Designing a minibinder against a Microctonus lipocalin-like protein

The target was a lipocalin/cytosolic fatty-acid binding domain-containing protein from Microctonus, possibly just one domain of it. Its site comprised a pair of neighbouring strand segments, a short helical stretch and several loops, mixing hydrophobic side chains with basic ones.

Target sequence: MTNNMFLRAILISILMPMCWCRYTCPKINDTMEVNLTELAGEWYTVAATPITGGIGSCLHFDVASNDQNFSMNYTTTSYRNNMRLLWKVAGEQSGTELSATWLLTFRNTMIGPFRHQILEIDYQNYCTMIVCANDTKYIPKQMFGMIWARKKTLSLDLLSELKKSISRFVDEEDIRDVDNTCEGIQF

Starting binder, 69 residues: MKKKLVITIYLYFPDGDDPGELKAERDIDPDDDLDDVIRDASRDIDDYLRELRKILDIGKVRISYRVED

In silico complex, binder last:
């Protein structure tokens, strides 16, 4: 196991400059202008590809917005109950993209941008997106998919349909459901 | 609201910038052993940082614990 980890790390480092264009954020022809006022309020991440979905459970956040700016206040549970991770994201809308940056509160360190391209949205129910970052300070190139919902879960039929939507860009087998039971956690 | 463990995670990035901060909290029940609460929290933070390093190029990390009402 360890030898494979080292070899993969070496290969990734060697190949990243040579394969630059395959990590570029995709251009999505089905552009949708997002209404930030209607996006506001409570959301849960109910499914995501491993980077986001592997961070923990109870992926709850609140969106606040004005005009072309928004913020997201996350409360996330780690692998064990009752520990809340509190982090903030600030962002702005440019056309159909939501550009989000993590706000580390000391010394104005900003991690980002992460570009959120909205594929489908039902403002009262769900939102699907592709999230990507081009190689920037502190952030290697990456792309992942996310499904947000207003409630902790979605029906299996709807969730299956939404997974197919984001699988245009990510492998469906990599999409993992998030456990949003949130037992013992108040927002 | 009872006492809570407030955790500040200082993230140092490789090019020598000042650290960024992340906050975490955990409730402390009256019957809890504080050393056990901190140990469990530290283990959870290690797991979280392992996942976070998949998307951030984080160097050194420092963690501070504080009890609040």
């Amino acid at each position: 196991m360890t030898n494979n980890m080292f070899l993969r790390a070496i290969l990734i480092s060697i190949l990243m400059p040579m394969c630059w264009c395959r990590y570029t954020c995709p251009k999505i022809n089905d552009t949708m202008e997002v209404n930030l006022t209607e996006l506001a309020g409570e959301w849960y991440t109910v499914a995501a590809t491993p980077i986001t979905g592997g961070i923990g459970s109870c992926l709850h956040f609140d969106v606040a917005s004005n005009d072309q700016n928004f913020s997201m206040n996350y409360t996330t549970t780690s692998y064990r109950n009752n520990m809340r991770l509190l982090w903030k994201v600030a962002g702005e809308q440019s056309g159909t993209e939501l550009s989000a940056t993590w706000l580390l509160t000391f010394r104005n360190t900003m991690i980002g941008p992460f570009r959120h391209q909205i594929l489908e949205i039902d403002y009262q129910n769900y939102c699907t997106m592709i999230v990507c970052a081009n190689d920037t300070k502190y952030i290697p190139k990456q792309m992942f998919g996310m499904i947000w919902a207003r409630k902790k879960t979605l029906s299996l039929d709807l969730l299956s349909e939404l997974k197919k939507s984001i699988s245009r860009f990510v492998d469906e087998e990599d999409i993992r459901d998030v456990d949003n039971t949130c037992e013992g956690i108040q927002f | 609201m009872k006492k809570k463990l407030v955790i500040t995670i200082y993230l140092y990035f490789p090019d020598g910038d000042d650290p960024g901060e992340l906050k975490a909290e955990r409730d402390i029940d009256p019957d809890d052993d504080l050393d056990d609460v901190i140990r469990d929290a530290s283990r959870d933070i290690d797991d979280y940082l392992r996942e976070l390093r998949k998307i951030l190029d984080i160097g050194k990390v420092r963690i501070s614990y504080r009890v609040e009402d």

At the outset, the binder's second strand paired with target R84 and L86, its first helix lay across target M83, L85 and W102, and its loops reached target R107, K137 and Y138. Every structure and every effect on binding described here was computed, not measured. Each step edited the reference, meaning the best design so far, and was compared with it. Edited positions are always the binder's.

The first step made G16E and Y48F, and computed binding went up. Loop residue G16 had made no lasting contact, whereas the glutamate formed a salt bridge with target K137 and a hydrogen bond to target Y138. In the helix, F48 kept the tyrosine's packing against target I55 and L85. The new charge pair was a plausible cause, though shedding a hydroxyl beside hydrophobic residues may also have helped. This design became the reference.

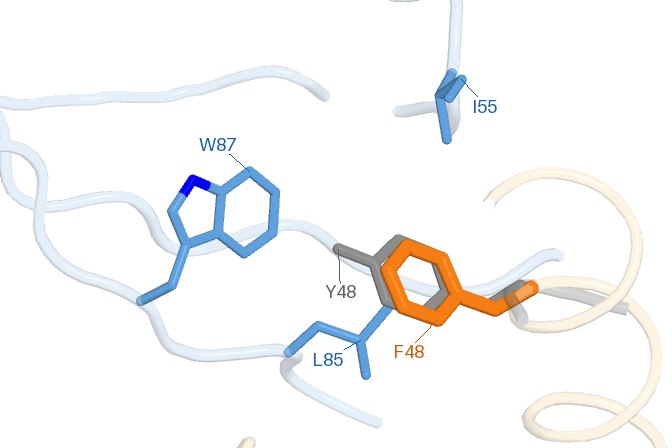
Y48F beside target I55, L85 and W87, with the old side chain in gray, the new one in orange and target residues in blue. Throughout, dashed lines are the polar contacts of just the one model drawn; the text follows the consensus of the predictions, so the two can differ.

With A24E and A41M, computed binding went down sharply, and no reliable pose emerged. Strand residue A24 had sat against target M83 and L85, and helix residue A41 had just grazed that methionine. A carboxylate on this hydrophobic patch was probably costly, although M41 could also have crowded it. Both edits were dropped.

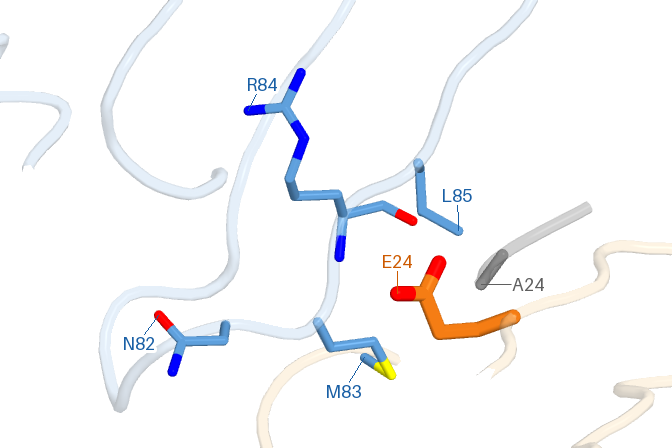
A24E near target N82, M83, R84 and L85.

The helix edits D44S and I45Q also sent computed binding far down, leaving the pose uncertain. D44 had hydrogen-bonded to target S78 and paired with target R80, while I45 had rested on target M83. Losing the charge, putting an amide on the methionine, or both could have been responsible. The reference stood.

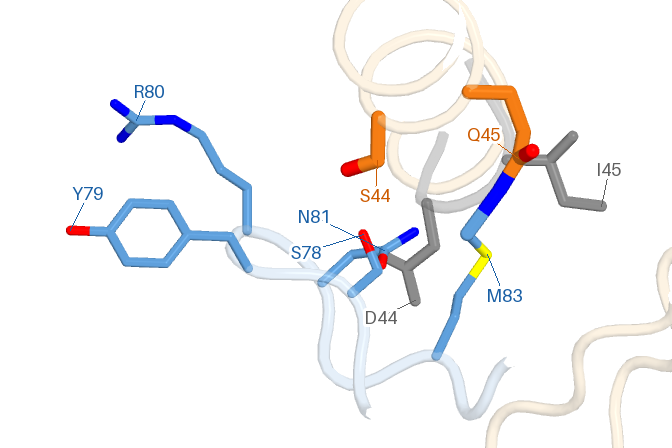
D44S and I45Q with target S78, Y79, R80, N81 and M83.

Computed binding held about level after K23Y, E25I and E51K. Both strand positions kept their backbone hydrogen bonds to target L86 and R84, which need no particular side chain, though I25 gave up the salt bridge to R84. In the helix, K51 still touched target I55 and added a bond to the backbone of target G54. None of the edits was kept.

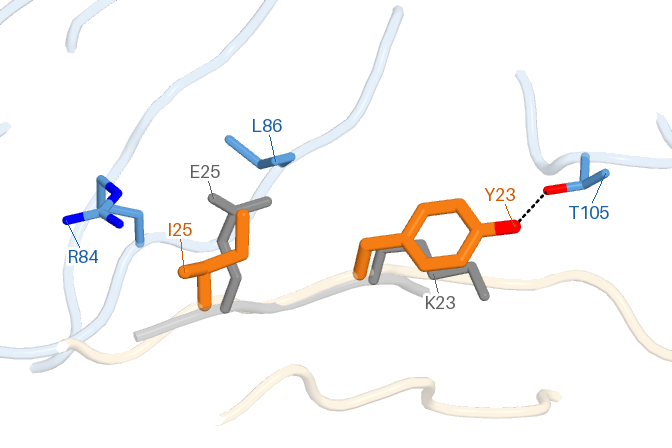
E25I and K23Y alongside target R84, L86 and T105.

Next came L11Y and I55T, and computed binding went down. On the first strand, Y11 made fuller contact with target L104 than the leucine had. At the helix end, however, binder I55 had nestled among target I51, I55 and W102, and threonine touched only target T52. The smaller, more polar residue probably filled that hydrophobic niche poorly. The pair was discarded.

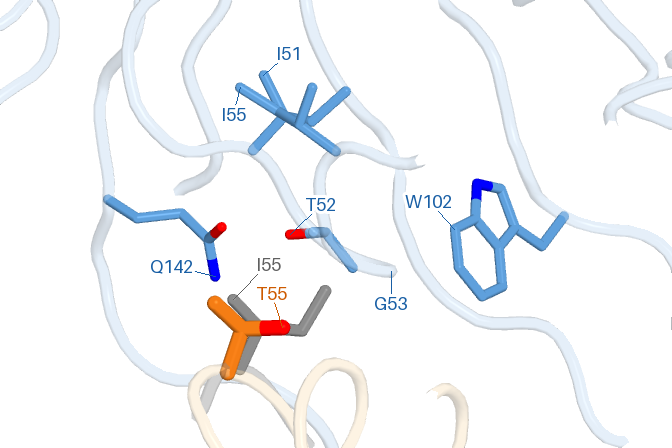
I55T among target I51, T52, G53, I55, W102 and Q142.

I7A, E21V and K54G together drove computed binding up by a large margin. A7, on the first strand, largely withdrew from target M83, and helix position 54 remained peripheral. V21 lost a backbone hydrogen bond to target T105 but stayed against target F106, a natural partner for a nonpolar side chain. Elsewhere, binder L22, A41 and F48 gained packing on target L85, M83 and T76, respectively. The binder may have seated better overall, but no single edit could be credited. All three entered the new reference.

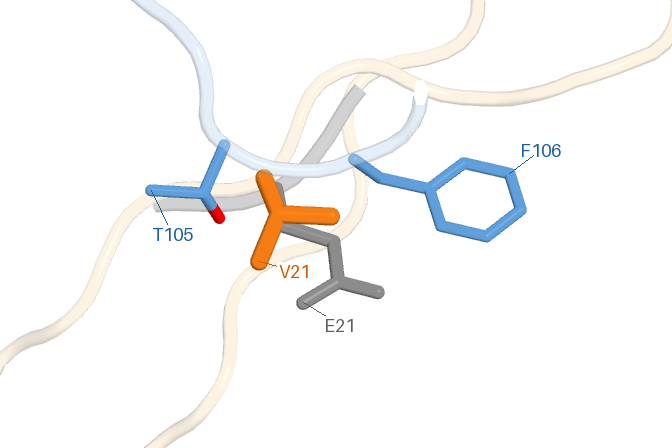
E21V next to target T105 and F106.

A steep drop in computed binding followed D18R and D40S. Loop residue D18 had formed a salt bridge with target R107, while the arginine, now of like charge, only brushed target F106. In the helix, S40 lost the aspartate's contact with target N81. Charge reversal seemed the likelier culprit, and neither edit survived.

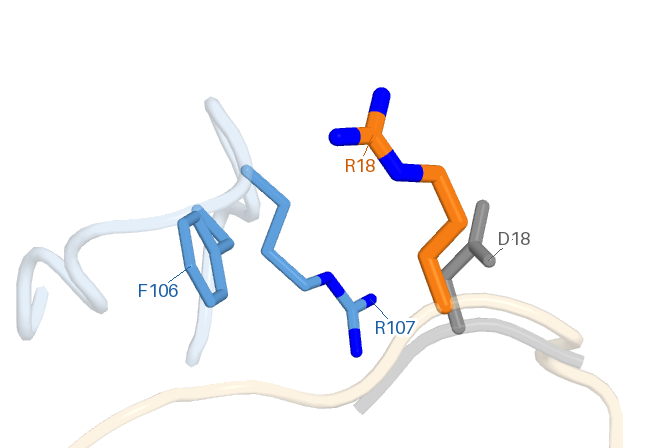
D18R near target F106 and R107.

R43L and D44H, both in the helix, took computed binding down a long way. L43 lost the backbone hydrogen bond to target R80. H44 still bonded to target S78 and N81, but lost the R80 salt bridge, the bond to the N81 backbone and contact with target M83. Binder A41 and I45 also left M83, suggesting that the bulkier ring unsettled the helix. The reference was retained.

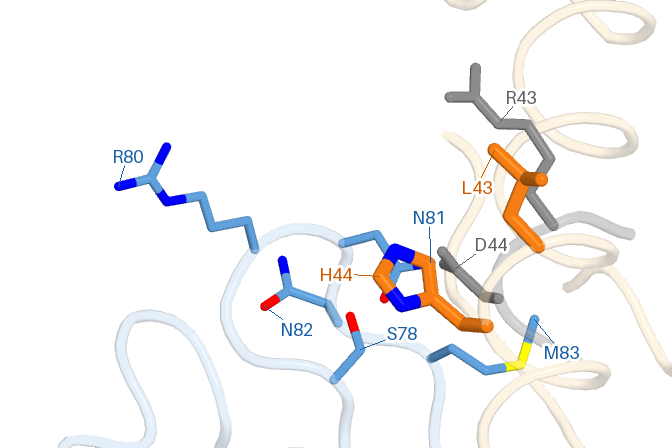
D44H and R43L with target S78, R80, N81, N82 and M83.

For E16S, D44E and I55V, computed binding again went down heavily. S16 gave up the polar interactions with target K137 and Y138. E44 kept the salt bridge to target R80 but lost target M83 and the N81 backbone bond, so the same charge did not reproduce aspartate's fit. V55 no longer reached target W102 or F114. Any of these losses could have mattered, and the edits were set aside.

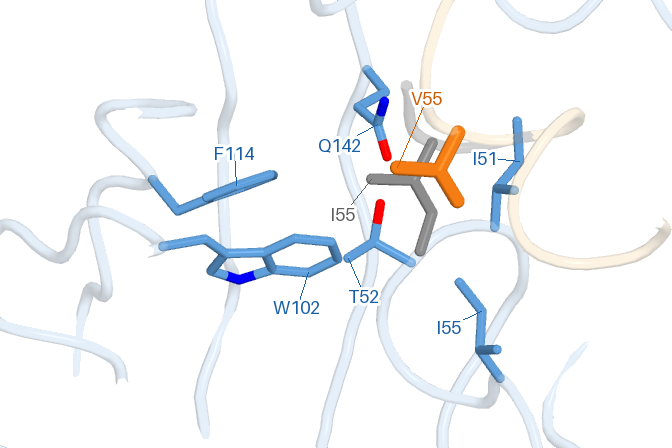
I55V among target I51, T52, I55, W102, F114 and Q142.

Combining F13M with D47S brought computed binding far down. In the loop, M13 kept the ring's contacts with target I111 and Y138 but missed target L104. In the helix, S47 could not replace the salt bridge to target R80. Poorer hydrophobic coverage and the missing charge were both plausible causes, and neither edit was adopted.

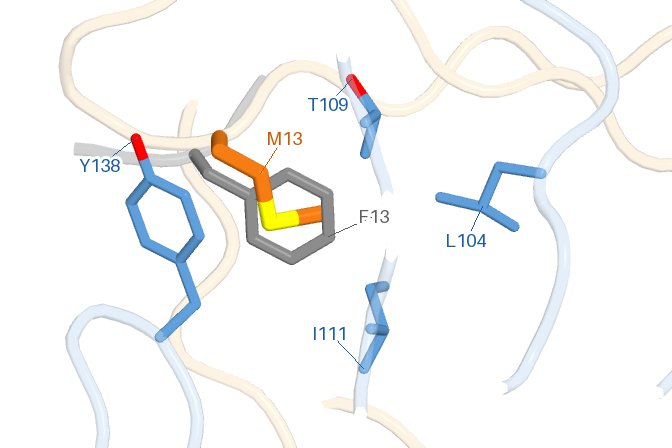
F13M with target L104, T109, I111 and Y138.

K23R and R43E left computed binding essentially unchanged. R23 preserved the strand pairing with target L86. E43 kept its backbone bond to target R80 and turned a like-charge encounter into a salt bridge. That attraction brought no evident benefit, perhaps because binder D44 and D47 already paired with the arginine. The reference stayed.

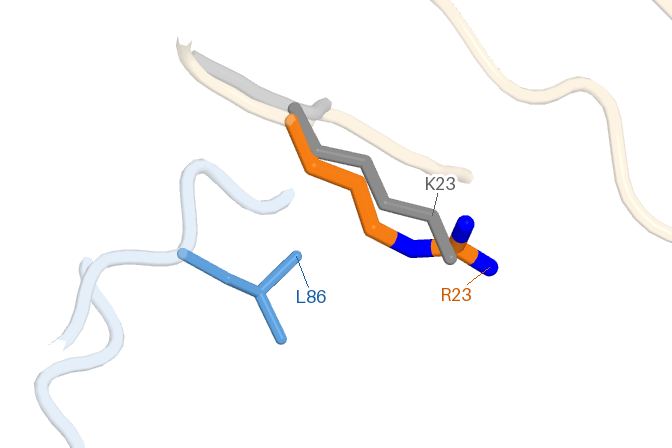
K23R beside target L86.

After the helix edits A41K, R43Y and D47E, computed binding went down substantially. K41 touched target N81 as well as M83, but Y43 and E47 both lost hold of target R80, and binder D40 lost N81. The helix apparently fitted this loop less well, even with the charge at 47 conserved. These edits were left behind.

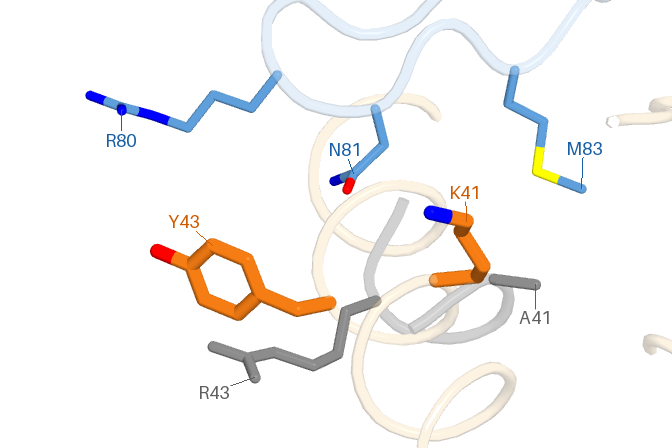
A41K and R43Y near target R80, N81 and M83.

K23R, R43K and L56V produced a large fall in computed binding. R23 and K43 kept their backbone bonds to target L86 and R80. The shorter V56, in the loop after the helix, traded target W102 for target I111, and binder I55 lost W102 too. Since K23R had been tolerated before and R43K was conservative, suspicion fell on the valine. Nothing was carried forward.

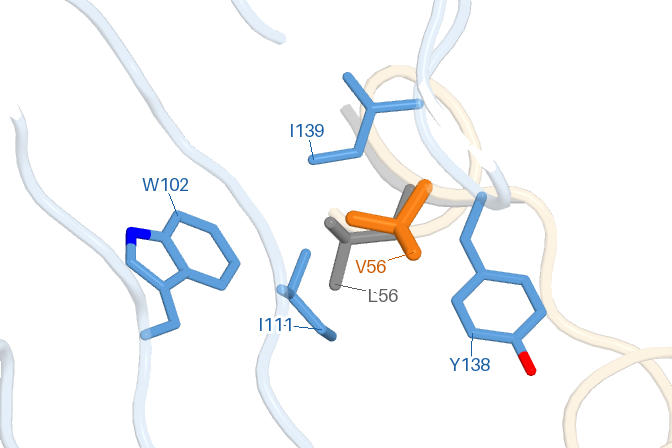
L56V among target W102, I111, Y138 and I139.

Computed binding scarcely moved with V21T, I45V and E51Q. T21 stayed on target F106 and added a hydrogen bond to target T105, while V45 still touched target M83. Q51 reproduced the glutamate's contacts with target I55 and the G56 backbone, suggesting that charge there was dispensable. The reference was unchanged.

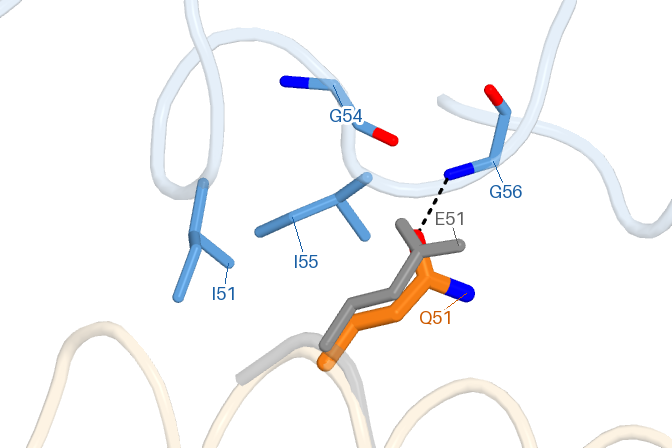
E51Q near target I51, G54, I55 and G56.

With E51A and D57I, computed binding went up. A51 stayed against target I55 while giving up the bond to target G56. Loop residue I57 kept the backbone pairing with target Y138 and extended its packing to target I139 and P140. Isoleucine probably suited that nonpolar stretch better than aspartate, though the alanine may have contributed. This became the reference.

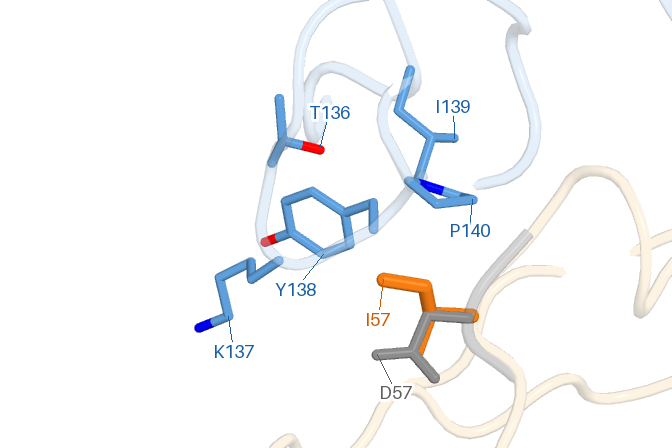
D57I against target T136, K137, Y138, I139 and P140.

D18W and R26W moved computed binding down. W18 still lay against target R107 but had no salt bridge. On the strand, W26 kept target M83 and added target N81, while binder A41 lost M83. A second decline on removing D18 suggested that its charge mattered, though it was never edited alone. Both tryptophans were rejected.

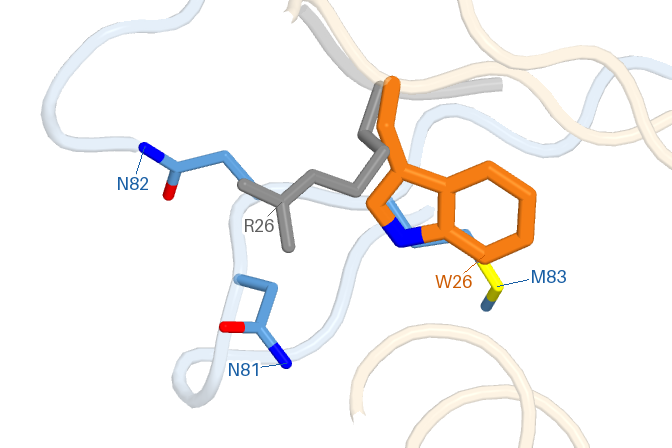
R26W beside target N81, N82 and M83.

The strand edits I9L and A24Y pushed computed binding far down. L9 lost a marginal contact with target L85. Y24 left L85 and lay against target N82 and M83, and the pose shifted, breaking the salt bridge from binder D18 to target R107. As with glutamate earlier, the position apparently had little room beyond alanine. The edits were not kept.

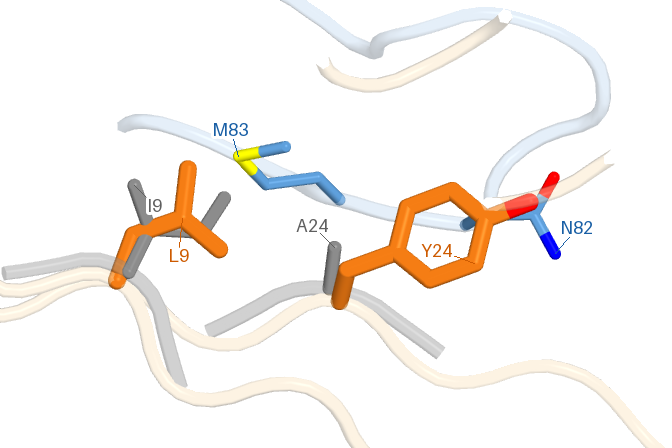
A24Y and I9L near target N82 and M83, with the old binder laid onto the new pose.

The best design was therefore the reference established by E51A and D57I, which also carried G16E, Y48F, I7A, E21V and K54G. Its computed binding was far above the starting design's, and its interface was predicted with confidence.

Final binder: MKKKLVATIYLYFPDEDDPGVLKAERDIDPDDDLDDVIRDASRDIDDFLRALRGILIIGKVRISYRVED

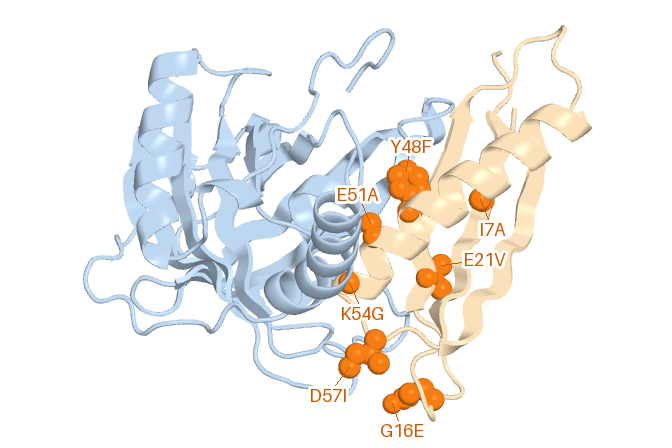
The whole final complex, with the target in pale blue, the binder in pale orange and side chains that differ from the start as orange spheres.

Although edits always came in groups, the predictions favored a consistent arrangement. The binder's strand paired with target R84 and L86 through its backbone, tolerating other side chains at 23 and 25. Target M83 and L85 were best met by small alanines at binder 24 and 41, with hydrophobic L22, I45 or V45, and F48 around them. Binder L52, I55 and L56 covered target W102, while F13 and I57 supplied nonpolar packing around target Y138.

For the polar contacts, the predictions favored binder E16 facing target K137, D18 facing target R107, and aspartates at 44 and 47 along the target's S78 to N81 stretch. Binder 51 accepted varied side chains, and 43 accepted either charge, though designs with leucine or tyrosine there fared badly. They argued against bulk or charge at 24 and 41, shortening I55 or L56, removing those acidic groups, and lengthening D44 or D47 even to glutamate.